How does a small helical protein hold on to a surface where oily side chains lie right beside charged ones? It has to shield the first kind from water while leaving the second with either water or a suitable partner. That is the problem posed by our site on a bacterial TPM domain-containing protein, and we come to it with a minibinder of 87 residues. Every structure and outcome here is computed, not measured.

Here is the target: MKLFLFFFSLGLLPFPLQAGENPRVRNLRDLPAFRVLVEHLTPDARQAGISEEAIESQVRANFRKFLPHISLEEREGPSIYIRIVLHKRKAEDLYYGMIGLSIDRPVMVLSSKGDFPTLSQVWERTAVFSGRDPLLGVFEILARLLNQLIEDLKAANPPPR

And here is the starting design: MDDDAKERLRESFARFAALAGAVANLESEIDEARAAELRRRLEELERAVEREAREPGLSPELRRGIEFLLEQLEMFLEQVDAPRRRR

Folding the sequences together gives this model.
């Protein structure tokens, strides 16, 4: 019976797991709407066939499919920010660079004379790209980063019971 | 032969990216005829890519690229079919 008592005592003690309050997830609470911002593309990215419009469309299509209750029509406030930096090596048809996806949200900085607003990056993912097919590669990476963001947004903002 | 299939996938994805950019410009009901045309072109591209998916000799990497493109086409067809609303 001592083995069973030890088992029961162990089972009681470790029941409180960490809340699973991932700071990356918690920082996304109460974000039902965003503006979508695509940073101005580099010339090499444009020559590869990438456009701000196509990138914005990919963001909208993913949110419409997986998070249809989140508005992307805001003109102010929190933003989904996409940065694509590509460079083409002149010696061959090879591209390299990075794709960044981030969430910026307004926060208040406490001050003795009164709070003042600023923007804070509360979520961020970056991936490196290298290859000959930058158009396909960038869209594949962005889709993966968007899936990660959507998962974290779902976890931070569960639907009502 | 594999190089030819890679080039066709690249061309198909370039066509998709151009159509994706055009979808971003659908903002009003005056664009309903344009939305119907984009839907038709996306469907034509989807059928062509589905035929490519059945070609013999596809490498695993090329097959994954084709599958990704088909996923994007399906998603954008759903977007074009959704009712447009003023925000």

The binder meets the target with its first and third helices. From the first, F13, F16 and A17 cover a hydrophobic patch made of target L135, L136 and F139, while R10 pairs with target D133. The backbone at binder A20 and A24 hydrogen-bonds to target S57. From the third helix, F68 joins the same patch, and Q72, M75, F76, E78 and Q79 line the target helix carrying S57 through K65. This is our working design, and each candidate is built from it and compared with it until something better replaces it.

We begin by evaluating M75E. This binder is predicted to bind far more weakly than the working design. Binder M75, on the third helix, lies against target A61, N62 and K65, and with glutamate there no reliable arrangement of the complex emerges. You might expect an acid to welcome that lysine, but the cost of stripping water from a carboxylate probably outweighs any attraction. We keep methionine.

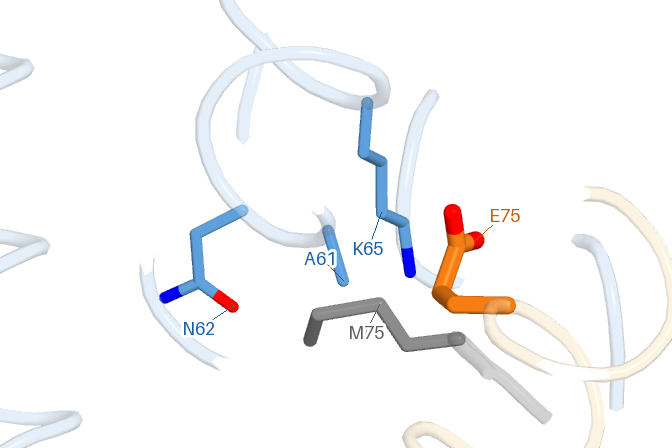
M75E is shown with target A61, N62 and K65, with the old side chain in gray, the new one in orange and target residues in blue. Dashes in these pictures mark polar contacts in a single prediction; some don't hold up in repeat predictions, and the text doesn't count them.

Relative to the working design, R10K seems to leave predicted complex formation about the same. Arginine, on the first helix, both rests against target D133 and forms a salt bridge with it. Lysine keeps the contact and loses the bridge, which suggests that this ion pair contributes little. With nothing gained, arginine stays.

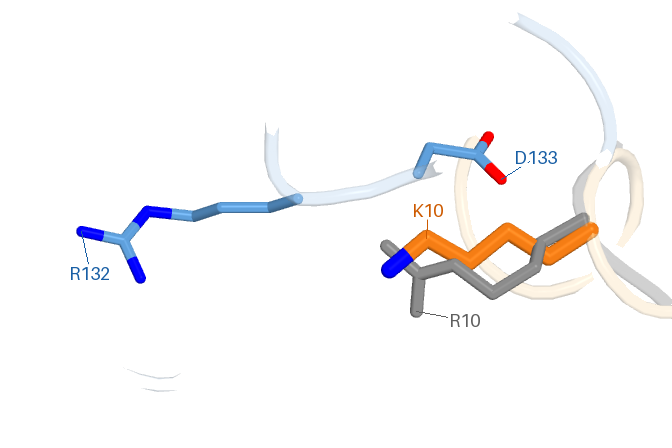
R10K is shown beside target R132 and D133.

As far as modelled binding goes, Q72I/E78L is highly detrimental. Both mutations make polar positions on the third helix hydrophobic. Binder Q72 hydrogen-bonds to target Q58, whereas isoleucine leans on target S57 and A61. Binder E78 forms a salt bridge with target K65, whereas leucine finds no lasting partner.

The binder also shifts. Its L9 and R10 reach target L136 and its F16 reaches target A54, but its A17 leaves target L135 and the backbone hydrogen bonds to target S57 disappear. The polar pairs may help hold the helices in register, though we cannot say which mutation does the harm. We take neither.

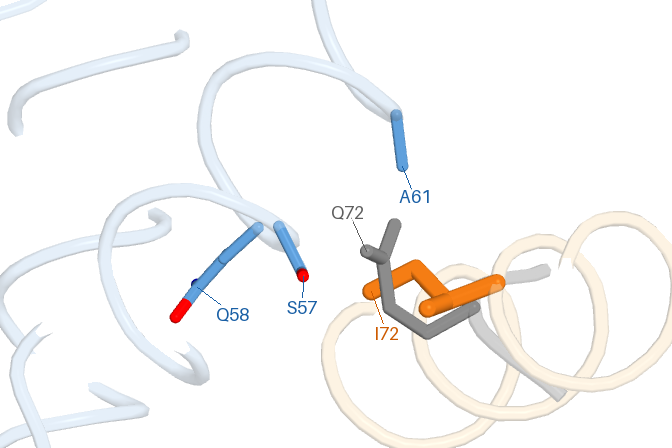
Q72I is shown with target S57, Q58 and A61, with the old binder laid onto the new pose.

Following L9I/F68M, predicted affinity falls far below that of the working design. On the first helix, position 9 only grazes target L136 with either side chain. On the third, F68 sits among target L136, F139, E140 and A143, but methionine ends up against target A61 and N62, with the binder docked differently. Losing the ring is the likelier cause, although this pair cannot establish that. Both mutations are dropped.

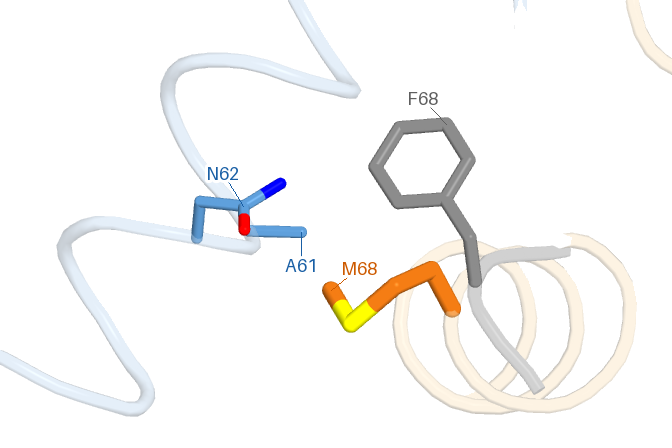
F68M is shown with target A61 and N62.

Next we evaluate A17D/F76L, and this candidate is expected to bind much more weakly than the working design. Binder A17 touches target L135, and binder F76 spreads over target S57, Q58 and A61. With both changed, the binder cannot be placed with confidence. A charge beside the hydrophobic patch could be responsible, as could thinner coverage of the target helix. The working design stands.

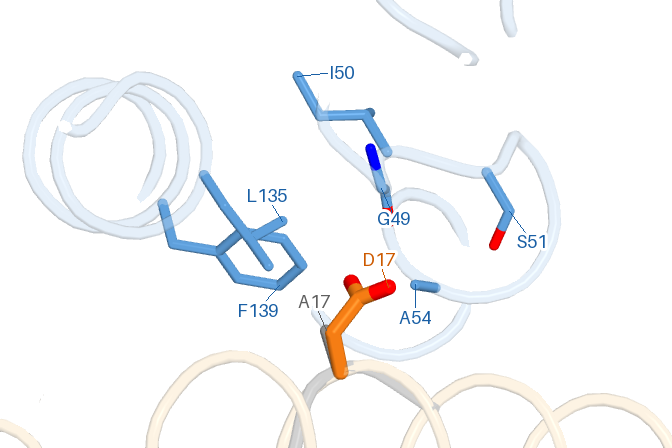
A17D is shown with target G49, I50, S51, A54, L135 and F139, with the variant laid onto the earlier design's pose.

Compared with the working design, F13G/F16W appears to leave computed complex formation essentially unaffected. Binder F13 contacts target L135, L136 and F139, while glycine merely brushes the leucines. Yet one helical turn away, tryptophan keeps the contact F16 makes with target F139 and extends to target L136, which binder L9 now meets too. The larger ring plausibly makes up for the missing one. A tie earns no place, so both phenylalanines remain.

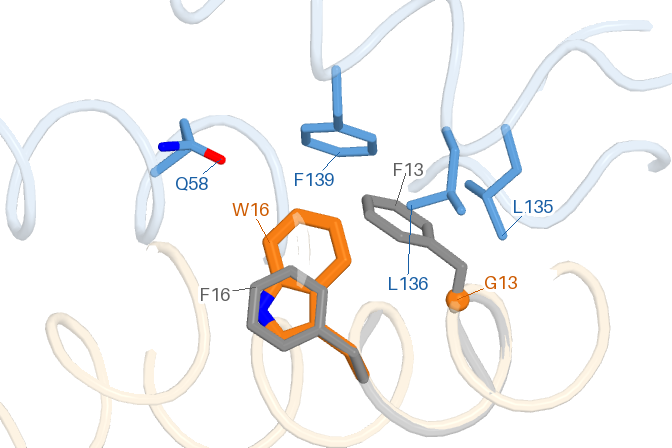
F13G/F16W is shown with target Q58, L135, L136 and F139.

For predicted binding, A17K/G65S is a large setback from the working design. Binder A17 sits against target L135, and binder G65, on the third helix, just skims target E140. The mutant has no dependable docking geometry. Both signs of charge at position 17 have now accompanied a large loss, so this spot may need something small and nonpolar, but each time another mutation could be to blame. We leave this pair behind.

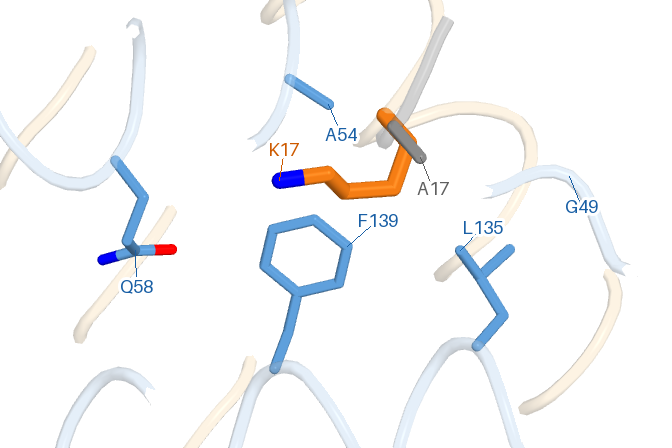
A17K is shown among target G49, A54, Q58, L135 and F139.

With F13M, predicted affinity increases over that of the working design. Methionine touches target L135, L136 and F139 just as phenylalanine does, so the contacts alone do not explain the gain. Perhaps a flexible hydrophobic chain settles into this patch more comfortably than a rigid ring. That would fit the earlier sign that the ring at binder position 13 is dispensable. F13M becomes part of the working design.

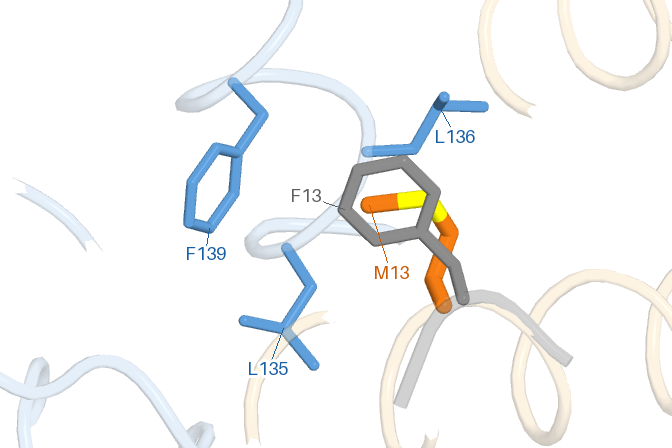
F13M is shown against target L135, L136 and F139.

We now evaluate F68Y/F76Y. This binder is modelled as binding far more weakly than the updated working design. Each third-helix ring gains only a hydroxyl, yet no trustworthy complex results. Binder F68 normally nestles against target L136, F139, E140 and A143, and binder F76 against target S57, Q58 and A61. In either place, a hydroxyl might lack room or a hydrogen-bonding partner. We retain the phenylalanines.

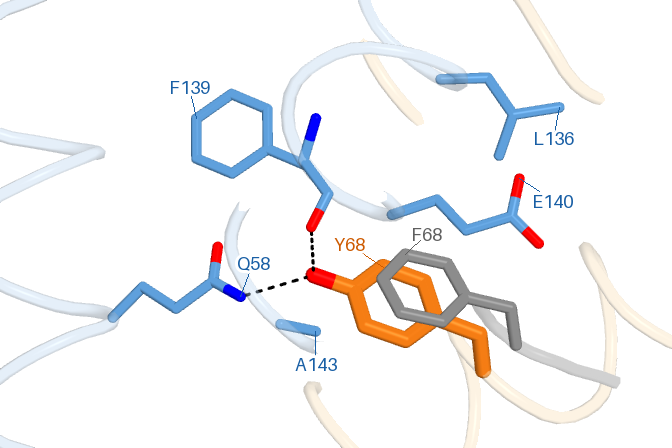
F68Y is shown with target Q58, L136, F139, E140 and A143.

Relative to the working design, F16L is predicted to strongly disfavor complex formation. Binder F16 rests on target F139, and leucine holds no steady contact at all. Elsewhere, binder L9 picks up target L136, and binder A24 trades its backbone hydrogen bond to target S57 for simple packing. Because this mutation comes alone, we can assign the loss to position 16. Leucine is hydrophobic too, so the need is probably for reach or an aromatic face, both of which the earlier tryptophan supplies. F16 stays.

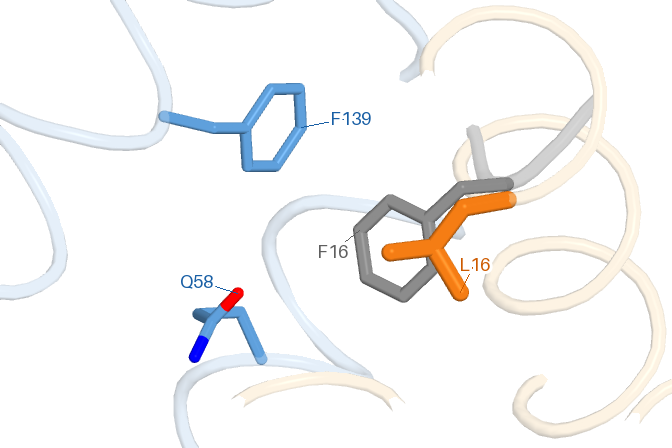
F16L is shown with target Q58 and F139.

As far as computed binding goes, D3E is neutral against the working design. Near the start of the binder's first helix, neither acid makes lasting contact with the target, and the extra methylene leaves the charge unchanged. We keep aspartate.

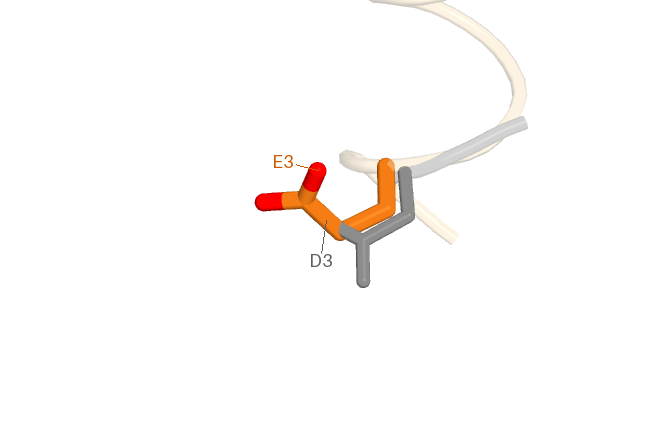
D3E is shown with no target residue close enough to be drawn.

Expected affinity after F68L/F76I, with the working design as reference, decreases sharply. The binder's ring on the hydrophobic patch and its ring over target S57, Q58 and A61 both become smaller, branched side chains, and the binder finds no convincing placement. These side chains may be unable to fill the space that the flat rings occupy, though their separate effects are hidden here. Neither goes forward.

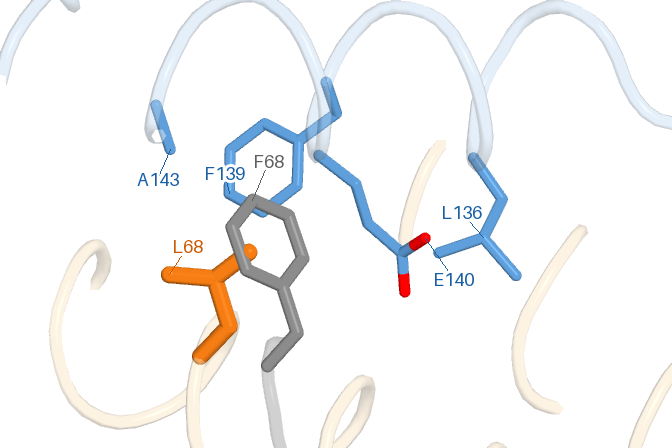
F68L is shown with target L136, F139, E140 and A143.

We evaluate A24G/E27D, and this candidate is predicted to bind more strongly than the working design. Both positions lie on the first helix. Binder A24 touches target E53 and hydrogen-bonds through its backbone to target S57, whereas glycine only grazes S57. Binder E27 has no steady partner, and aspartate sits near target E73, a like charge.

On paper both changes look unfavorable, so the contacts do not explain the result, and neither mutation can take the credit alone. The pair joins F13M in the working design.

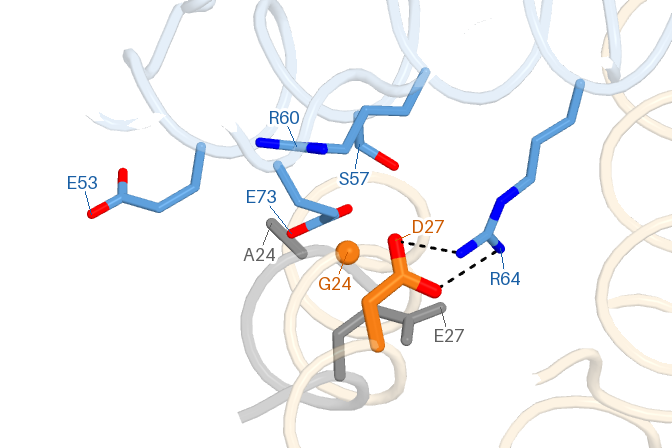
A24G/E27D is shown with target E53, S57, R60, R64 and E73.

Relative to this new working design, D3E seems to leave modelled complex formation unaffected. As before, neither side chain at binder position 3 engages the target in any sustained way, and aspartate remains.

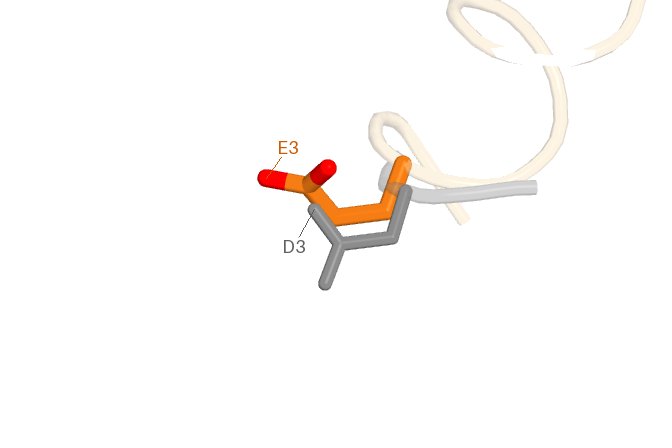
D3E is shown again, with no target residue near enough to draw.

For predicted binding, F68L on its own is highly detrimental compared with the working design. Leucine keeps the contact with target E140 but loses target L136, F139 and A143. Binder G24 gains a backbone hydrogen bond to target S57, which evidently does not compensate. This isolates position 68, and suggests that the breadth of the ring is what ties the third helix to the hydrophobic patch. We keep phenylalanine.

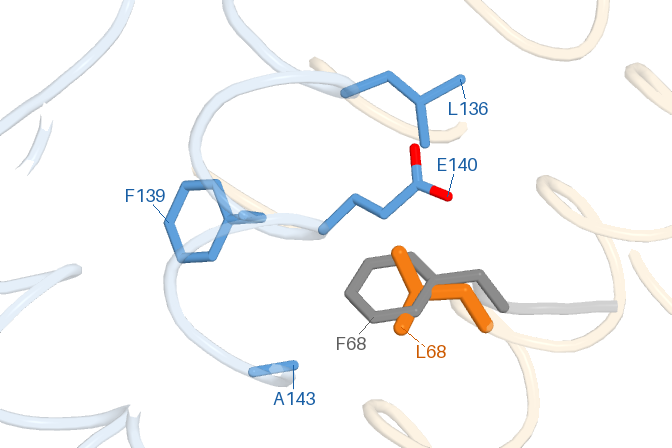
F68L is shown beside target L136, F139, E140 and A143.

The best design overall therefore carries F13M/A24G/E27D. It is predicted to bind far better than the starting design, and its interface is modelled with confidence.

Here is its sequence: MDDDAKERLRESMARFAALAGAVGNLDSEIDEARAAELRRRLEELERAVEREAREPGLSPELRRGIEFLLEQLEMFLEQVDAPRRRR

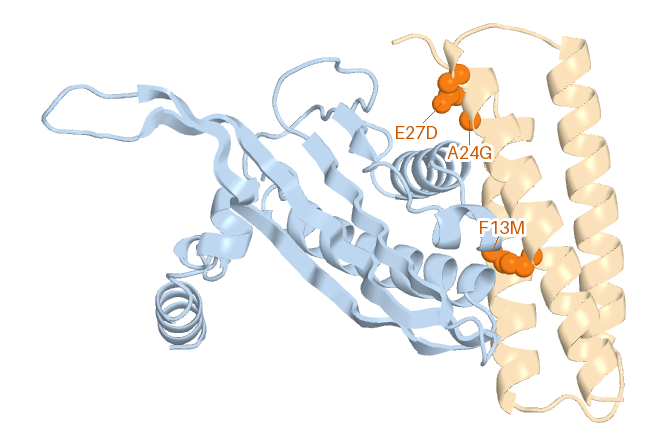
The whole final complex is shown with the target in pale blue, the binder in pale orange and the side chains that differ from the start as orange spheres.

So what does this target want from a binder? The predictions favor aromatic cover for the patch at target L135, L136 and F139, supplied by binder F16 and F68, with a flexible methionine at binder position 13. Along the target helix, they favor uncharged packing from binder M75. On the less direct evidence of paired mutations, they also favor a small nonpolar residue at binder position 17, phenylalanine at 76, and polar partners at 72 and 78 for target Q58 and K65. Binder G24 and D27 are favored together, for reasons that remain unclear, while positions 3 and 10 tolerate the conservative swaps tried.

The predictions argue against shrinking binder F16 or F68 to leucine and against glutamate at 75. More tentatively, they discourage charge at 17, tyrosine at both 68 and 76, and making both 72 and 78 hydrophobic. What they favor is nonpolar side chains of the right shape and reach, with the polar partners along the target helix left in place.